Substitutions in an antibody Fv against a Natrialbaceae metal-binding protein

The target was a metal-binding protein from Natrialbaceae: MRSQEYVQLHALLEEIRSTVDGDQYMTDAFAAYDTQPIRPAHVHRSKADHRRAIFLLLAGIRDTIDARTTAEVAARY

Starting Fv, numbered sequentially along its heavy (HC) and light (LC) chains: VH: EVQLVQSGAEVKKPGSSVKVSCKASGYDFIYYYMHWVRQAPGQGLEWIGEIGPFLGLAKYNQKFKDRATLTVDKSTSTAYMELSSLRSEDTAVYYCARSERGYRYSYLPVWGQGTLVTVSS VL: DIQMTQSPSSVSASVGDRVTITCKASQSISSYLAWYQQKPGKSPKLLIYKAGNLASGVPSRFSDSGSGTDFTLTISSLQPEDFATYFCQQYYSRRLTFGGGTKVEIK

Predicted structure:
Amino acid sequence: MRSQEYVQLHALLEEIRSTVDGDQYMTDAFAAYDTQPIRPAHVHRSKADHRRAIFLLLAGIRDTIDARTTAEVAARY
Amino acid sequence: EVQLVQSGAEVKKPGSSVKVSCKASGYDFIYYYMHWVRQAPGQGLEWIGEIGPFLGLAKYNQKFKDRATLTVDKSTSTAYMELSSLRSEDTAVYYCARSERGYRYSYLPVWGQGTLVTVSS
Amino acid sequence: DIQMTQSPSSVSASVGDRVTITCKASQSISSYLAWYQQKPGKSPKLLIYKAGNLASGVPSRFSDSGSGTDFTLTISSLQPEDFATYFCQQYYSRRLTFGGGTKVEIK
């Protein structure tokens, strides 16, 4: 994947994350992303920097979805 | 070099709508969140909402969520704020403002020149 | 929403004076506070972000202090160009809120 494609994927995933975040408090699922400095607008940063940030966003989104799915299943039973 | 240029002043009647434009230049539009803030005459600043530039996903101040619509046009690097069902208390200067990097770092280093919207019967 | 309470609402001062403006949050905002200067008919201008970081081109006579709920902006020696209205803003929450403003006027 080219450097520009990493930056665009990073921007896309940040906006997708925004749909699962709360208004004031961040979940623990995104703590690792939030403490590192790389954001989509840092277009001059390396592919490796953006790839690491992307991985942290994906993990946070997956953990949030998994927690939601577990709660929904428990509520049915 | 970074600039936000807004559409001109508007005079509106109660019950109507207004759409303010904000043309961005000097930076890559799709990587920075855009915010809208208003200021009634002699008053403080009030946040209306934010919009993500890549997908156009918006979040609103609850006070405005039923009347405000934020959109973007990536092809023209332009953000829009539409406010419907206007009342006299909506008379204000409306600003677009760009945040620094990412949606969690929403201090606002770049502001448009403002658009005066006057609502009078 | 996090309420930002700013005081005083106005202050009369002379060139060379030390001016202090306070901003209080209704809950802890850690250090996620910004300060803006606004002159009549103009857009706000960012002065300080992340409590203690001067924006580019802002003179060193501007400083802030505080963490948690209580913050101050200090102008160490007021200059003619500093007569303006000053606002604080929290960005701890996505739902941005601003203080009511402090007008700094010529005595």

All structures and binding outcomes were predicted, and none was measured.

Design 1. HC G56K replaced a glycine whose backbone hydrogen-bonded to target E15, and HC R104L an arginine lying against target M26, near the like-charged R17. The pair likely made a poorer binder than the template, the best design so far. HC L104 met target R17, Y25 and Y33, but HC K56 lost the E15 bond and HC R101 released target H42. These losses may have outweighed any relief of repulsion.

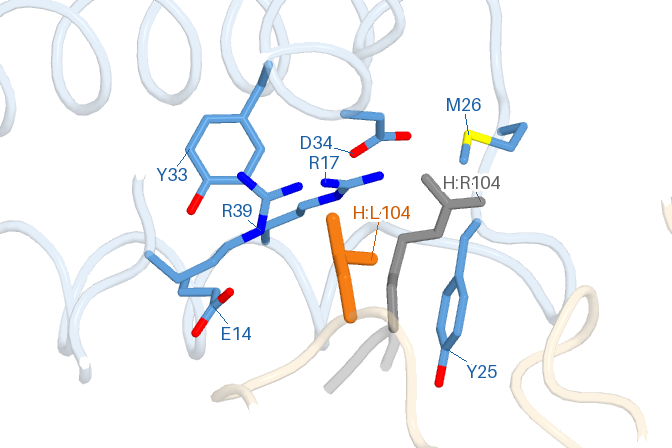
HC R104L near target R17, Y25, M26 and Y33, with the old side chain gray, the new one orange and target residues blue. Here and below, any dashes link polar atoms that lie close in one sampled model; the text goes by what most predictions agree on, which may be fewer bonds.

Design 2. HC Y31W enlarged a ring seated among target V7, Q8, A11, P40, A41 and V43, while HC R104K altered the arginine beside target R17 and M26. Against the target, the variant was predicted to perform worse than the template. It could not be placed reliably, so neither substitution could be singled out.

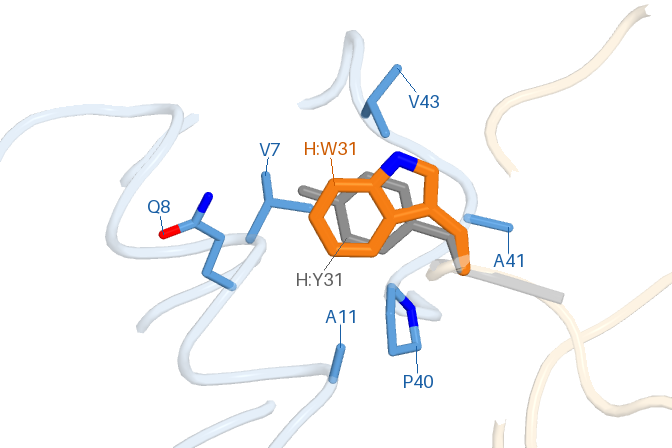
HC Y31W among target V7, Q8, A11, P40, A41 and V43.

Design 3. HC L55K replaced a leucine that rested on target L12 and E15 and bonded to E15 through its backbone. Predicted binding dropped sharply. No dependable binding geometry emerged, but a charge was probably a poor partner for target L12, despite the nearby glutamate.

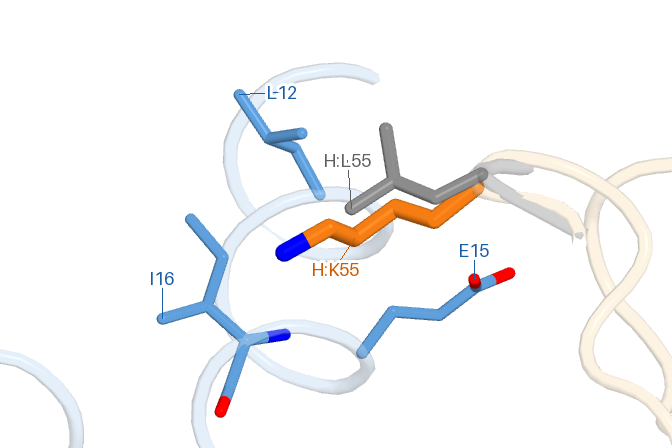
HC L55K, laid onto the template's pose, with target L12, E15 and I16.

Design 4. LC Q27M changed a glutamine that only grazed target Q24. With it introduced, predicted affinity held steady, and the template was kept. The methionine reached target Y25 while HC R101 lost target H42, suggesting an exchange of peripheral contacts with little net value.

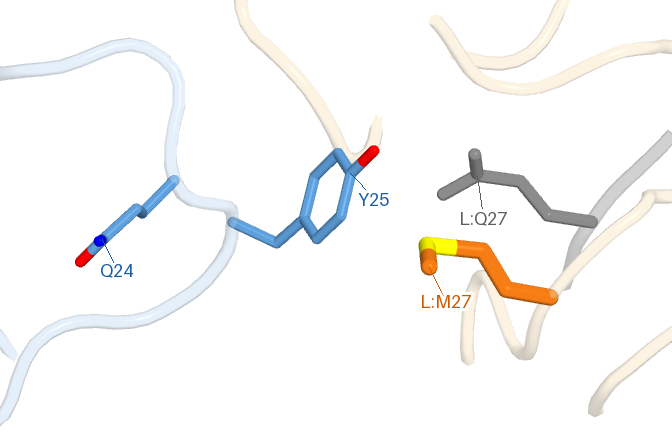
LC Q27M beside target Q24 and Y25.

Design 5. HC Y33F removed the hydroxyl from a ring in marginal contact with target E14, E15 and S18. The variant was predicted to bind more tightly and became the template. HC F33 settled against target E15 and S18, HC L57 gained a backbone hydrogen bond to E15, and LC R94 bonded to the backbone of target D21. The less polar ring may have let the neighbouring loop sit closer to the target helix.

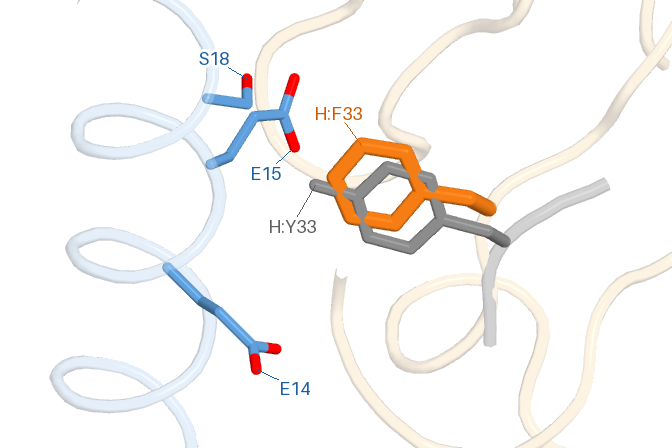
HC Y33F with target E14, E15 and S18.

Design 6. HC G52Y put a large ring on a glycine at the edge of target E15, and LC Y92I replaced a tyrosine lying against target Q24. The result was likely a far poorer binder than the template. Its position on the target was uncertain. Crowding of the loop around E15 was a plausible cause, although the LC substitution could have contributed.

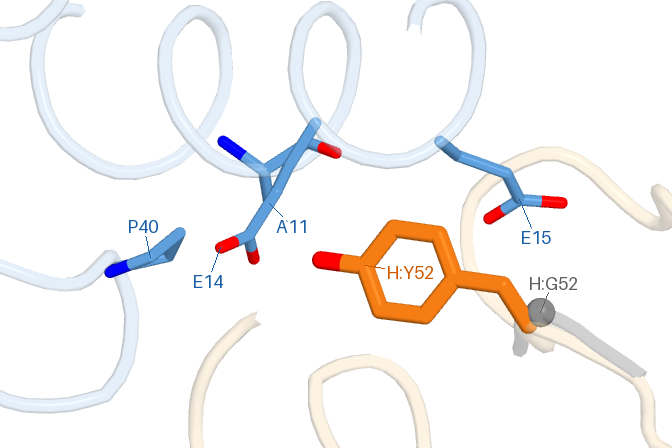
HC G52Y, laid onto the template's pose, with target A11, E14, E15 and P40.

Design 7. HC R104T removed an arginine that, although near target R17, now formed a salt bridge with D21, bonded to the Q24 backbone and leaned on Y25. The variant was predicted to perform worse than the template. Threonine only brushed target S18, and HC Y103 lost its bonds to target E14 and D21. HC Y105 picked up bonds to target D21 and Q24, apparently too little to compensate.

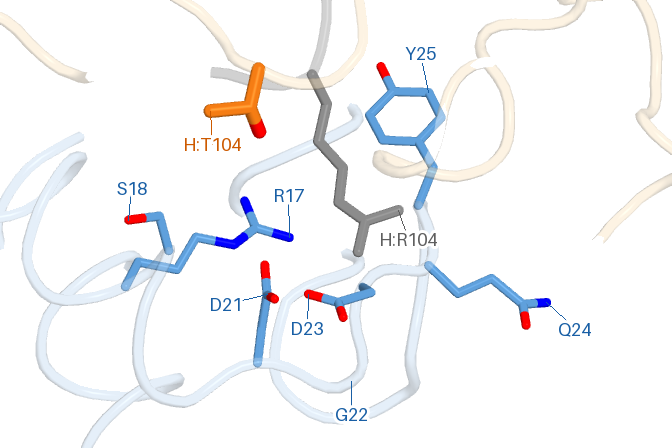
HC R104T with target R17, S18, D21, Q24 and Y25.

Design 8. HC R104G removed the same side chain entirely, and LC S93E replaced a serine bonded to the backbone of target D23. Predicted binding rose, and both substitutions entered the template. Neither new residue made much contact, but HC Y105 now lay against target Y25 and bonded to it through its own backbone. Glycine may have allowed a loop shape that threonine did not, though its effect was not separated from that of LC S93E.

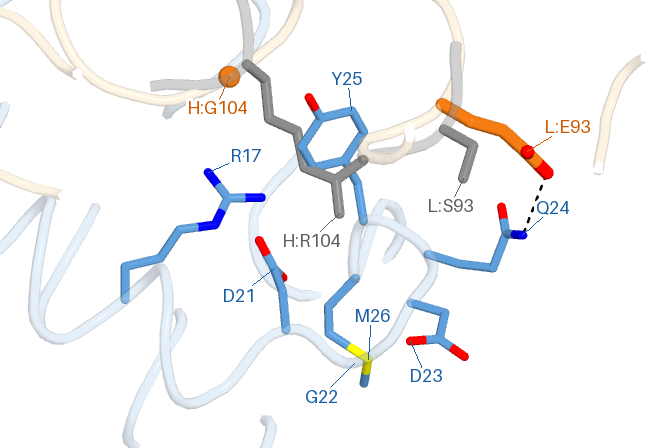
HC R104G and LC S93E with target R17, D21, D23, Q24 and Y25.

Design 9. HC G56K, now alone, replaced the glycine bonded to target E15. Modelled affinity held steady, leaving the template unchanged. HC positions 56 and 57 both lost their E15 bonds, perhaps offset by HC F54 meeting E15 and HC Y105 bonding to target D34.

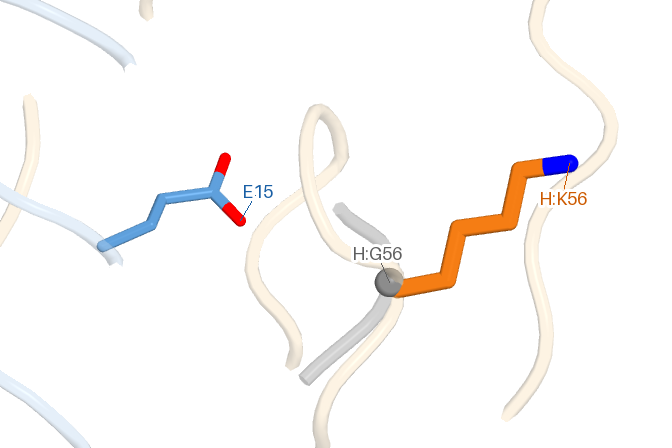
HC G56K beside target E15.

Design 10. HC I30T changed a residue skimming target Q8 and A11, and HC F33Y restored the hydroxyl to the ring against target E15 and S18. The variant was expected to bind as before and was not retained. HC T30 made no lasting contact, while HC Y33 kept E15 and hydrogen-bonded to S18. The earlier advantage of phenylalanine therefore seemed to depend on its surroundings.

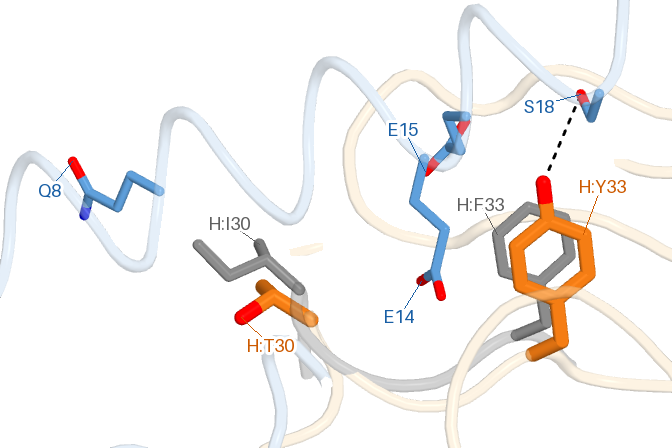
HC F33Y and HC I30T with target Q8, E14, E15 and S18.

Design 11. HC Y103S removed a ring spanning target E14, R17, S18, D21 and Y25, with a hydrogen bond to D21. LC E93L replaced a glutamate loosely adjoining target Q24 and Y25. Together they likely gave a far poorer binder than the template. HC S103 retained only target E14, and LC L93 met Q24. Loss of the broad aromatic contact was the likelier cause, though it was not tested alone.

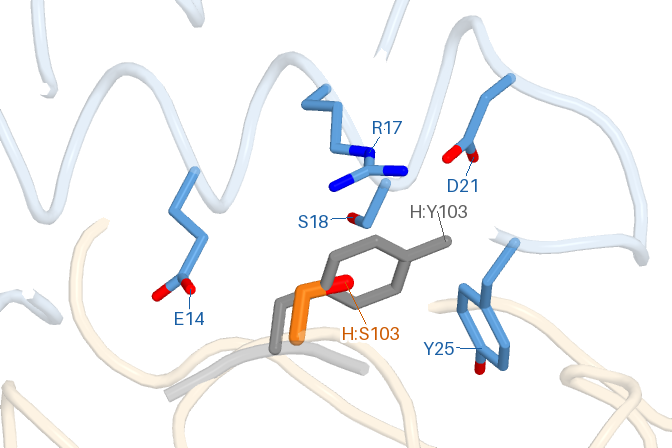
HC Y103S with target E14, R17, S18, D21 and Y25.

Design 12. HC K59Q replaced a lysine salt-bridged to target D23, and HC R101V an arginine resting on target R39. The variant was predicted to perform on par with the template, which was kept. HC V101 still met R39, whereas HC Q59 only grazed target S18 and T19. The salt bridge appeared dispensable here, possibly because LC R94 regained its bond to the target D21 backbone.

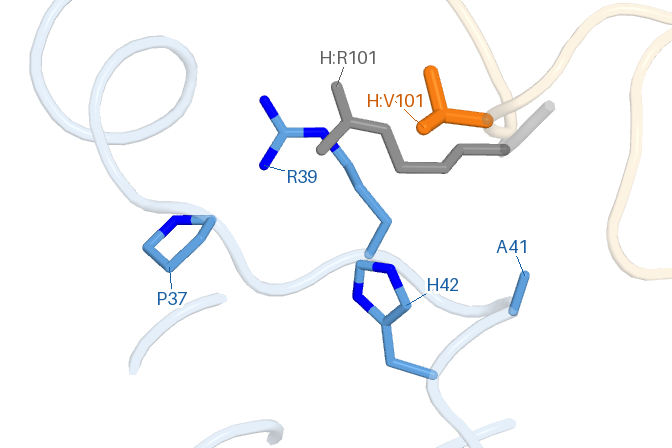
HC R101V with target P37, R39, A41 and H42.

Design 13. HC L55I altered the leucine on target L12 and E15, and HC Y105R the tyrosine on target Y25 and D34. Computed binding stayed level, and neither was carried forward. Isoleucine preserved the leucine's contacts, while arginine lost D34 but kept the Y25 contact and backbone bond. Both side chains apparently supplied enough nonpolar surface for these roles.

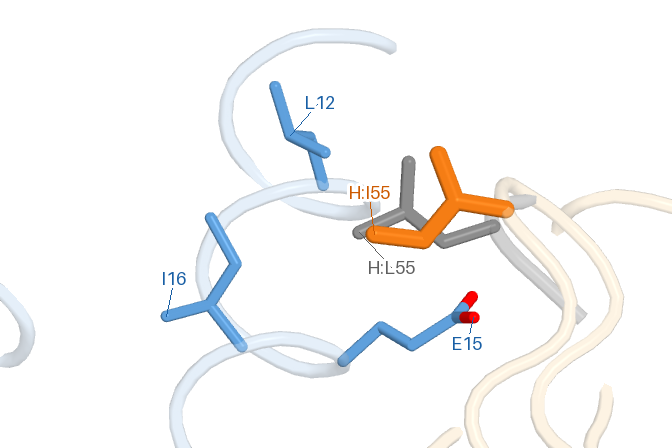
HC L55I with target L12, E15 and I16.

Design 14. HC Y105G removed that same tyrosine, and LC R94S shortened an arginine that contacted target S18 and Y25 and bonded to the S18 and G22 backbones. With both introduced, predicted affinity fell. HC G105 scarcely reached Y25, LC S94 bonded to target D23 instead, and HC Y103 lost target E14 and R17. The two long side chains may have braced CDR-H3 against the target.

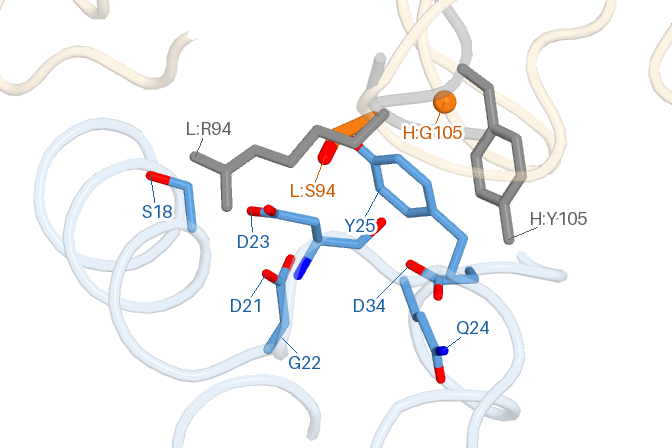
LC R94S and HC Y105G with target S18, G22, D23, Y25 and D34.

Design 15. HC P53T replaced a proline in slight contact with target E15, and HC S99P a serine with no consistent target contact. The variant was predicted to bind more tightly and became the template. Neither position gained contacts, and HC Y103 lost its backbone bond to target E14, so the contacts did not explain the gain. Exchanging prolines may have altered the preferred loop shapes.

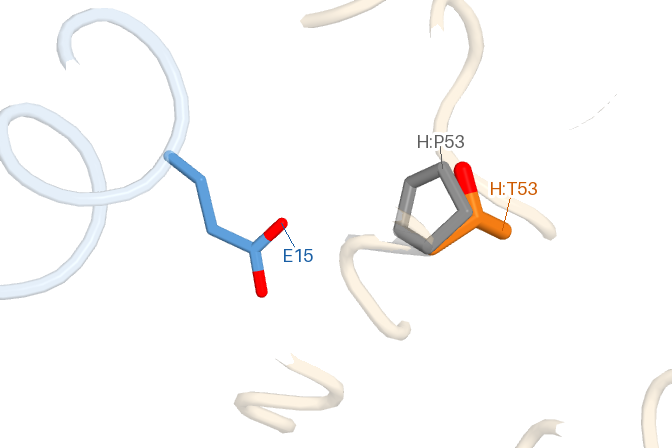
HC P53T beside target E15.

Design 16. HC S106E placed a negative charge where serine had lightly touched target Y25. This likely made a far poorer binder than the template. The glutamate made little contact itself, but HC Y105 lost Y25 and HC Y103 lost its bond to target D21. Repulsion from the acidic target loop might have displaced CDR-H3.

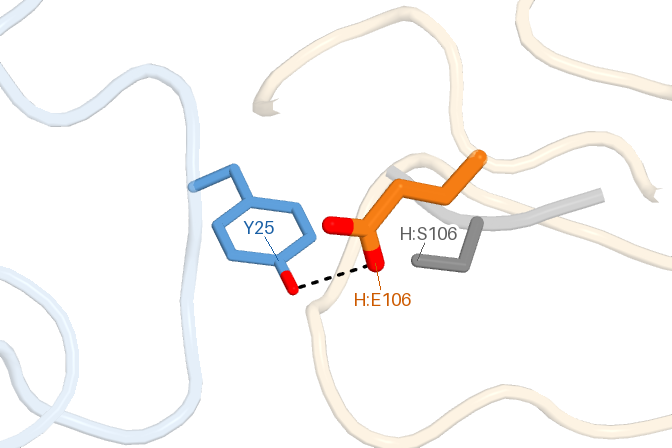
HC S106E beside target Y25.

Design 17. HC T53V changed the threonine at the fringe of target E15, and HC L57I a leucine lying on target E15 and T19, with a backbone bond to E15. The variant was predicted to perform on par with the template and was not adopted. Both positions kept their contacts, as might be expected from side chains of similar size.

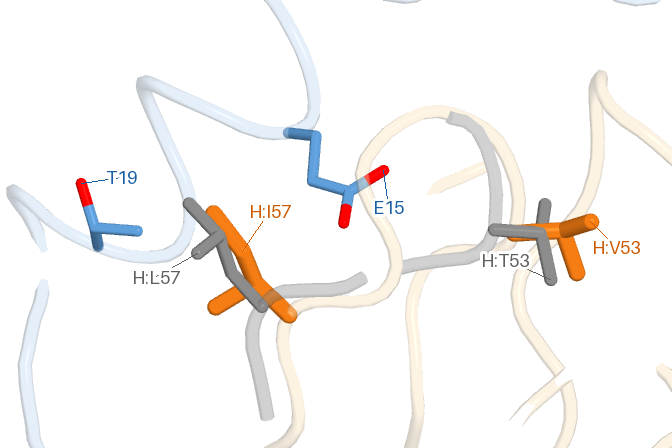
HC L57I and HC T53V with target E15 and T19.

Design 15 was the best overall and was predicted to bind far better than the starting Fv. It carried HC Y33F, P53T, S99P and R104G, together with LC S93E.

Final Fv: VH: EVQLVQSGAEVKKPGSSVKVSCKASGYDFIYYFMHWVRQAPGQGLEWIGEIGTFLGLAKYNQKFKDRATLTVDKSTSTAYMELSSLRSEDTAVYYCARPERGYGYSYLPVWGQGTLVTVSS VL: DIQMTQSPSSVSASVGDRVTITCKASQSISSYLAWYQQKPGKSPKLLIYKAGNLASGVPSRFSDSGSGTDFTLTISSLQPEDFATYFCQQYYERRLTFGGGTKVEIK

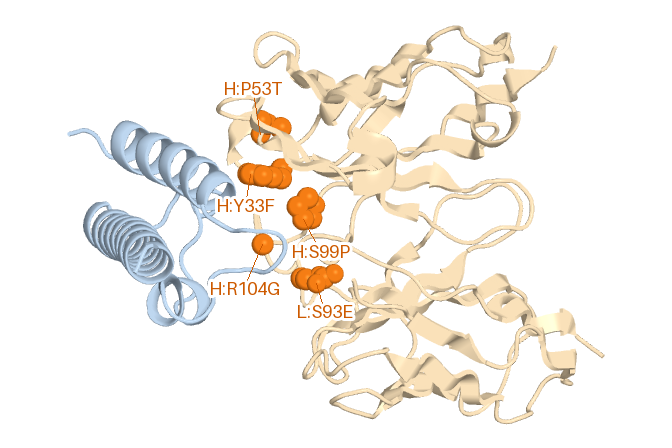
The final complex, with the target pale blue, the binder pale orange and side chains that differ from the start as orange spheres.

Overall, the predictions favored aromatic and nonpolar side chains along the target helix. HC Y31 covered target V7, A11 and the loop around A41, while HC F54 and a leucine or isoleucine at HC 55 covered target L12. The backbone of HC 54 to 57 hydrogen-bonded to target E15, beside a ring at HC 33, where phenylalanine did at least as well as tyrosine. From target S18 to Y25, they favored HC Y103 and long side chains at HC 105 and LC 94, along with HC G104 paired with LC E93. HC T53 and P99 helped as a pair despite making little contact.

The predictions disfavored lysine at HC 55, glutamate at HC 106 and threonine at HC 104. On the weaker evidence of paired substitutions, they also argued against added bulk at HC 31 or 52, and against truncating HC Y103, or HC Y105 together with LC R94.